A Helical Minibinder Against a Streptomyces Integrase

The binder covered a largely helical surface of an integrase from an unclassified Streptomyces, where a stretch of aliphatic and aromatic side chains lay beside a cluster of arginines. The target sequence may represent only one domain of the protein.

Target sequence: MSPIHLPGWGNSSLIERLAAGRRQRRIEAVPEPLRQAVVAFNASRMRAQDRARRAGTRPRSNHTLETALATLRDLAVFLVDERDENAWTLVDVDDVEAFLSTLPKGRKRRLTVLWQF

Starting binder, 69 residues: MEKFNKFFEKFSGYMSDYEKKKFKSLMEQAVKEGSEESINRLLDFAEESGSPIAMVIGFLFFVLIKEMQ

All structures and binding outcomes described here were computed, and none was measured. In the starting model, the binder's fourth helix lay along the hydrophobic stretch, its third presented acidic residues to the arginines, and its first rested against target Val93 and Val96. Every mutation was made in the binder, and each mutant was compared with its parent, the best design up to that point.

1. M55V was expected to enhance affinity. Met55, in the fourth helix, had rested against target Phe41, whereas valine contacted Ala68, Thr71 and Leu72. The compact, branched side chain probably fitted this part of the surface better than the long, flexible methionine. The mutant became the parent.

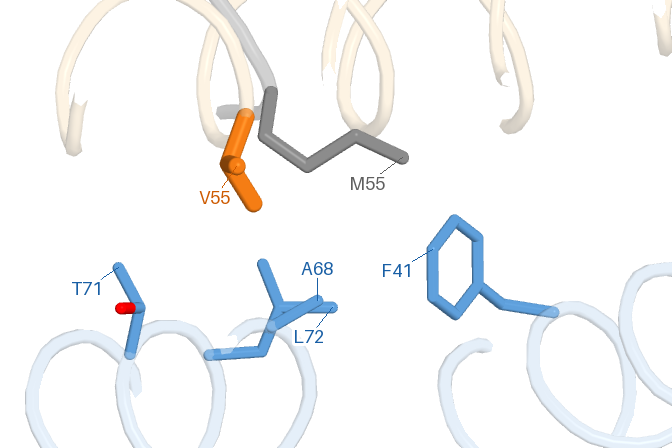
M55V with target Phe41, Ala68, Thr71 and Leu72; in the close-ups, the old side chain is gray, the new one orange and target residues blue. The close-ups each come from a single predicted structure, whose polar contacts are dashed; the text follows the consensus of the predictions, so the two can differ.

2. S49W was predicted to be harmful and was discarded. Ser49, in the third helix, had formed a backbone hydrogen bond with target Arg110. Tryptophan lost that bond and only grazed Leu114, suggesting that its bulk displaced a useful polar contact while burying little surface in return.

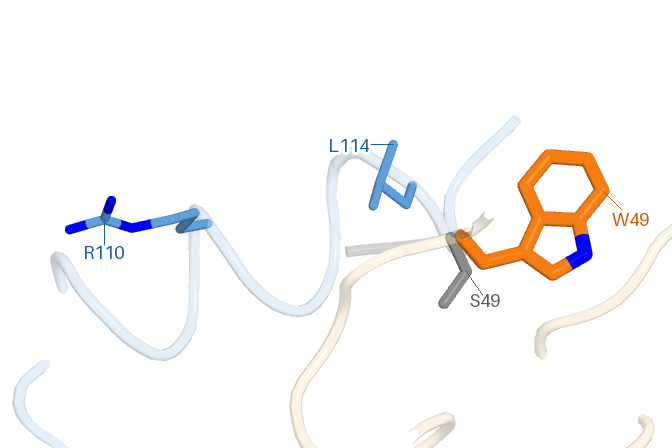
S49W with target Arg110 and Leu114.

3. Together, F11K/G50T was predicted to be harmless. Phe11, in the first helix, had covered target Val93, Val96, Glu97 and Leu100, while lysine made no lasting contact. Loop position 50 stayed off the target with either residue. New contacts, from binder Lys6 to Val93 and binder Glu19 to Trp115, may have offset the loss. The parent was retained.

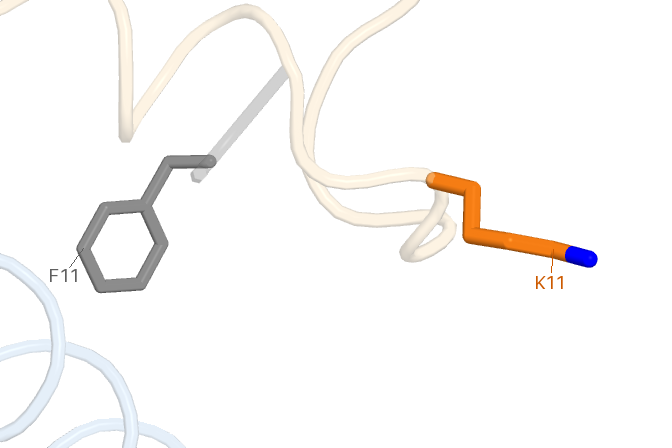
F11K, with the old binder superimposed on the new pose and no target residue near enough to be drawn.

4. F59L was expected to reduce affinity sharply. From the fourth helix, the Phe59 ring had reached target Ala37, Val38, Phe41, Leu72 and Trp88. Leucine kept only Phe41 and Leu72 of these and picked up Ala68 and Thr71. The binder shifted, and its Val55 and Val56 also lost packing. The ring apparently anchored the helix, and the mutation was rejected.

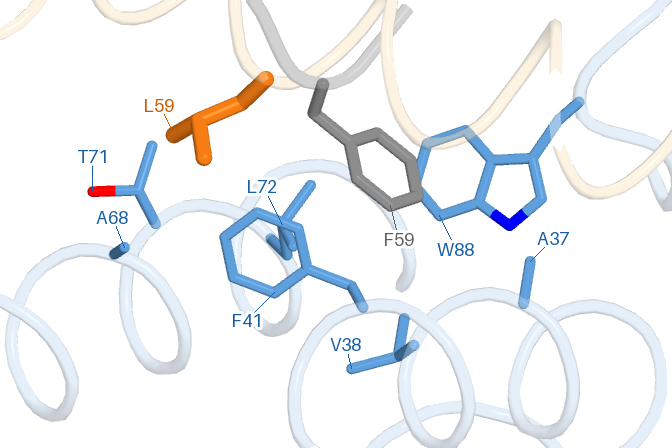
F59L with target Ala37, Val38, Phe41, Ala68, Thr71, Leu72 and Trp88.

5. A large predicted loss of affinity ruled out E47Y. Glu47, in the third helix, had lain against target Arg45, Thr64 and Ala68 and formed a salt bridge with Arg45. Tyrosine preserved the packing and added Phe41, but could not form the salt bridge. Charge pairing therefore seemed to matter more here than extra hydrophobic contact.

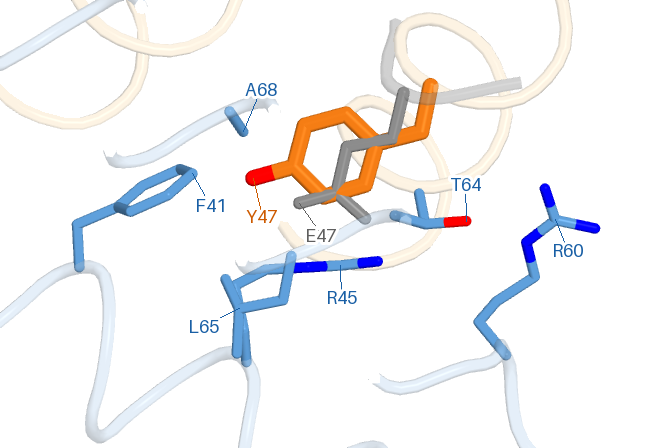
E47Y with target Phe41, Arg45, Arg60, Thr64, Leu65 and Ala68.

6. L60A was predicted to be very harmful and was dropped. Leu60, in the fourth helix, had made only light contact with target Trp88, Val91 and Val96, and alanine reached none of them. So little contact hardly explained so large a penalty. The leucine may also have filled space between the chains or supported the binder's own helix packing.

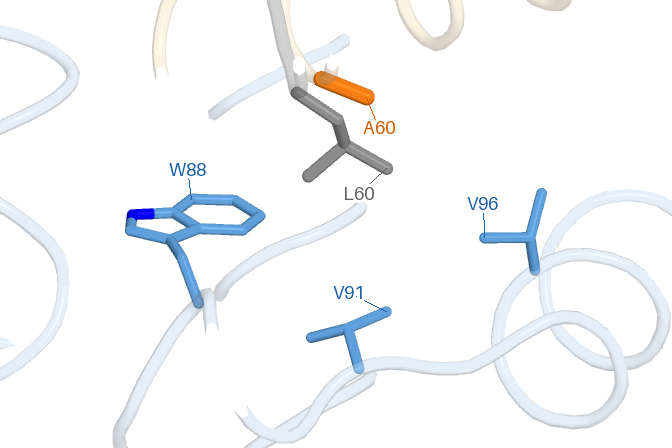
L60A with target Trp88, Val91 and Val96.

7. With F62L, affinity was expected to fall steeply, so the parent stood. Phe62, further along the fourth helix, had spanned target Ala40, Phe41 and Ser44, but leucine touched only Phe41. A broad, flat ring was probably needed to cover the small residues on this face of the target helix.

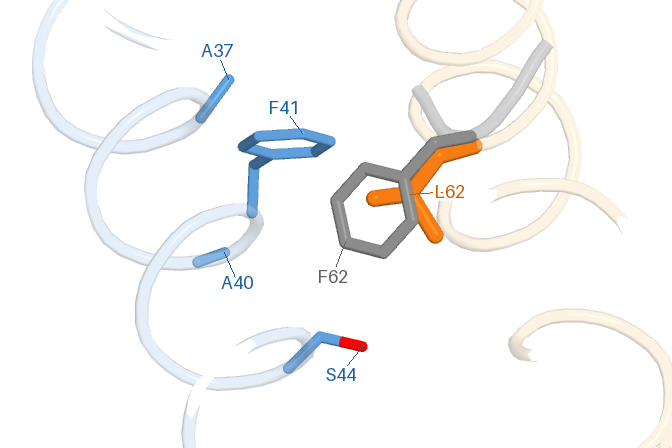
F62L with target Ala37, Ala40, Phe41 and Ser44.

8. E19L/E67D was expected to leave affinity about the same and was not kept. In the second helix, leucine reached target Trp115 where Glu19 had made no stable contact. In the fourth, the shorter aspartate gave up Glu67's marginal contact with Thr89. The binder also shifted, gaining contacts through Tyr14 and losing others through Lys3 and Phe7, so gains and losses may have cancelled.

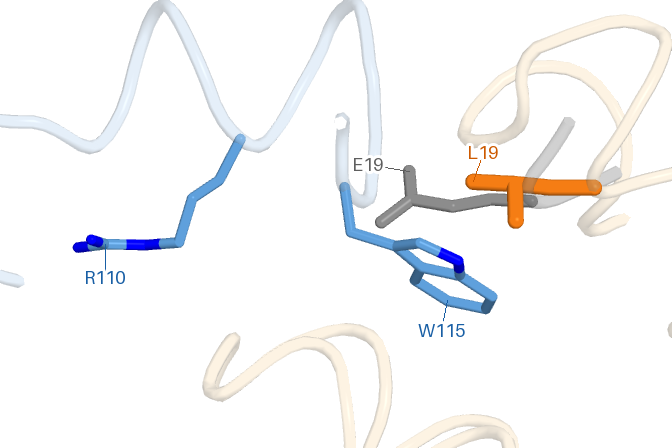
E19L with target Arg110 and Trp115.

9. The charge reversal E37R was predicted to be harmless. Glu37, in the third helix, had no persistent partner on the target. Arginine lay against target Arg51, where the added packing may have been balanced by repulsion between like charges. The parent was unchanged.

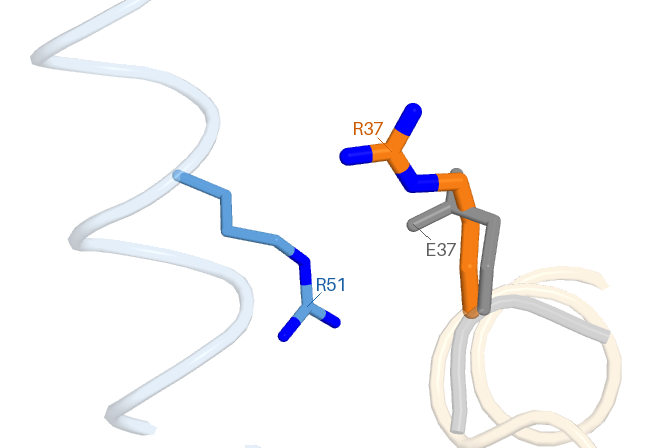
E37R with target Arg51.

10. No appreciable change in affinity was predicted for M15F/F62W, which was set aside. Loop position 15 had no sustained target contact before or after. Tryptophan at 62 still covered target Ala40 and Phe41, though no longer Ser44. Compared with the leucine of mutant 7, this suggested that a large aromatic ring was what counted, although F62W was not tested alone.

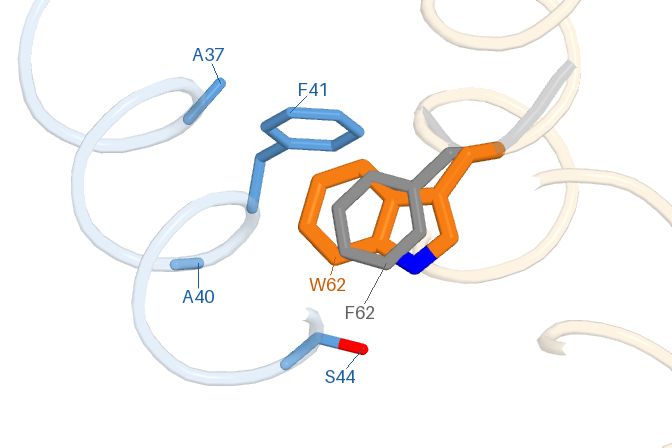
F62W with target Ala37, Ala40, Phe41 and Ser44.

11. M15Q was expected to reduce affinity and was not adopted. Neither methionine nor glutamine engaged the target consistently, so direct contacts did not explain the result. Since phenylalanine had been tolerated in mutant 10, a hydrophobic residue in this loop may have helped hold the binder in shape.

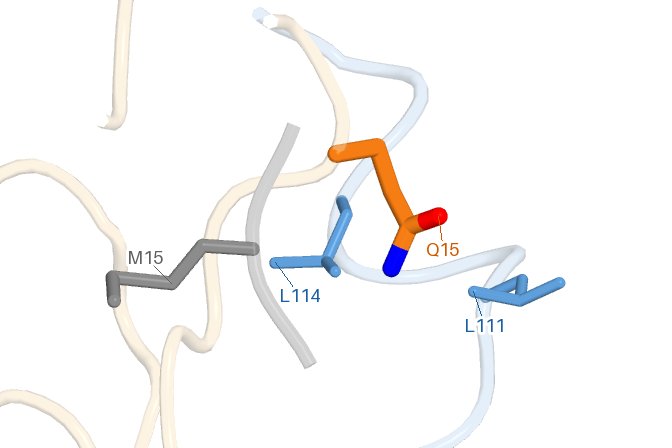
M15Q with target Leu111 and Leu114, the old binder superimposed on the new pose.

12. The prediction for I53Y was that it would be harmful. Ile53, early in the fourth helix, had touched target Leu100, and tyrosine touched both Leu100 and Val96. The extra contact evidently did not help, perhaps because a rigid ring with a polar hydroxyl suited this aliphatic patch poorly. Isoleucine was retained.

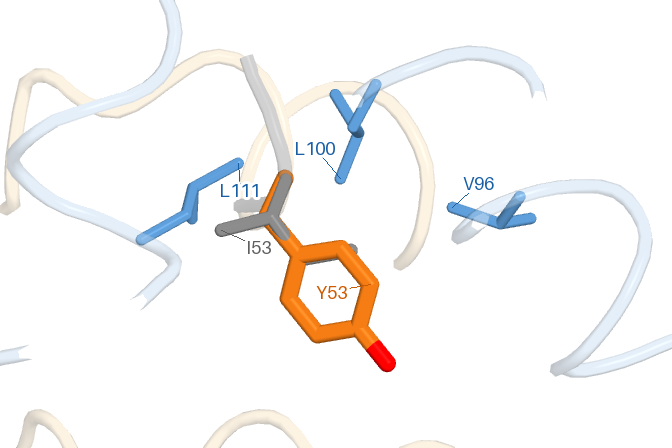
I53Y with target Val96, Leu100 and Leu111.

13. V56I was predicted to be helpful. Val56, in the fourth helix, had contacted target Leu75 and Val96. Isoleucine kept both and extended to Thr71 and Phe99, although binder Val55 lost touch with Leu72. The additional carbon probably filled spare hydrophobic space while preserving the branched shape. This mutant became the parent.

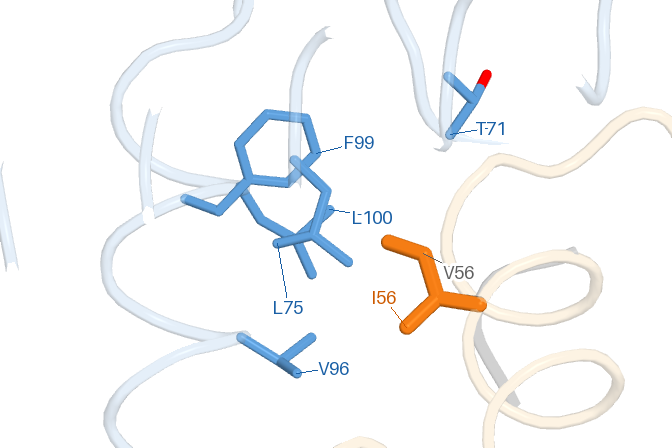
V56I with target Thr71, Leu75, Val96, Phe99 and Leu100.

14. E48D/A54M was expected to enhance affinity and was carried forward. Aspartate at 48, in the third helix, maintained the salt bridge that glutamate had made with target Arg60. Position 54, in the fourth, had no steady contact as either alanine or methionine. Meanwhile, binder Phe11 and Tyr14 settled against target Val93, Tyr14 hydrogen-bonded to Glu97, and Lys3 and Phe7 lost contacts. The benefit may have been indirect and could not be assigned to either mutation.

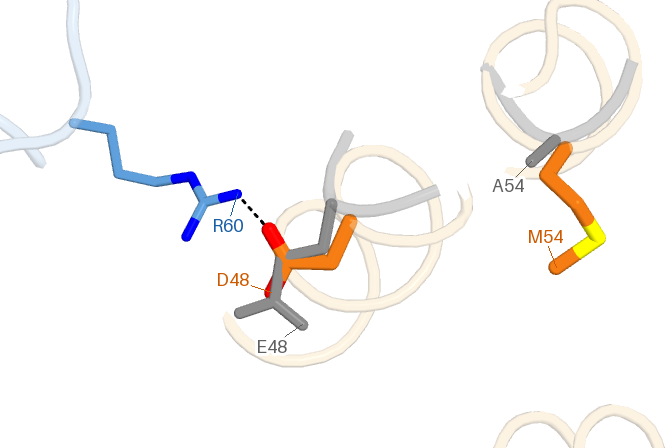
E48D/A54M with target Arg60.

15. Introduced into the new parent, E37R was again predicted to be harmless. Glutamate and arginine each merely brushed target Arg51, consistent with a peripheral position whose charge mattered little. Glu37 stayed.

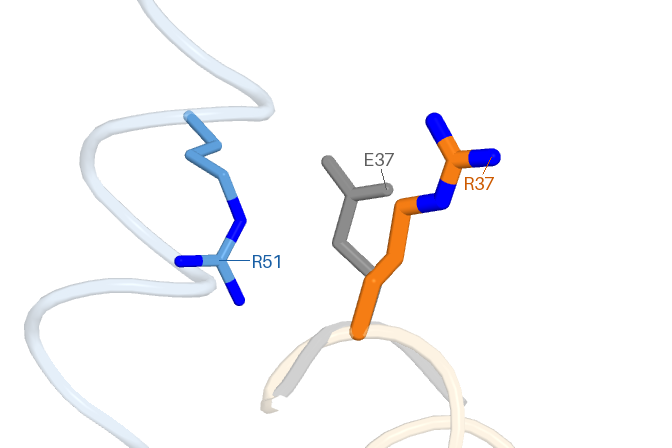
E37R with target Arg51.

16. E36D was expected to have little effect on affinity and was not taken up. Like Glu36, the aspartate in the third helix hydrogen-bonded to target Ser44 and formed salt bridges with Arg47 and Arg51, although it no longer packed against Ser44 or Arg47. The carboxylate appeared to matter more than the length of the side chain.

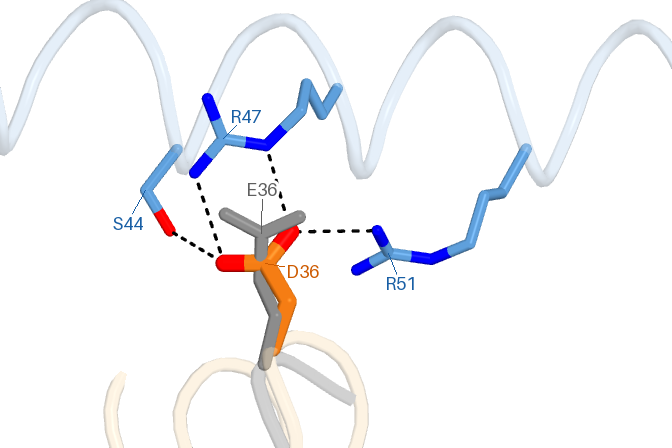
E36D with target Ser44, Arg47 and Arg51.

The best design was mutant 14, which carried E48D/A54M/M55V/V56I. Its interface was modelled with confidence, and it was predicted to bind far better than the starting design.

Final binder: MEKFNKFFEKFSGYMSDYEKKKFKSLMEQAVKEGSEESINRLLDFAEDSGSPIMVIIGFLFFVLIKEMQ

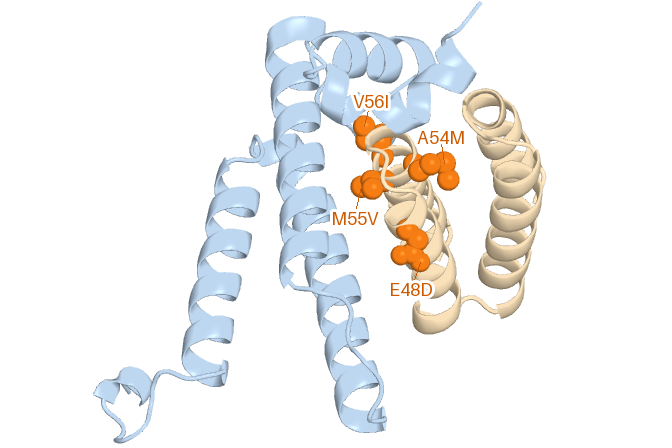
The final complex, with the target in pale blue, the binder in pale orange and side chains that differ from the start as orange spheres.

Overall, the predictions favored a closely fitted hydrophobic fourth helix beside an acidic third helix. On the fourth, they favored phenylalanine at binder position 59, reaching between target Phe41 and Trp88, and a large aromatic residue at 62, over Ala40 and Phe41. Around these, branched aliphatic residues served best: isoleucine at 53 and 56, valine at 55 and leucine at 60. On the third helix, glutamate at binder position 47 was favored opposite target Arg45, while either acidic residue served at 36, facing Arg47 and Arg51, and at 48, facing Arg60. Binder positions 11 and 37 appeared more forgiving. The changes to avoid were shrinking binder residues 59, 60 or 62, replacing the charge at 47 with a ring, placing bulky aromatics at 49 or 53, and putting polar glutamine at 15.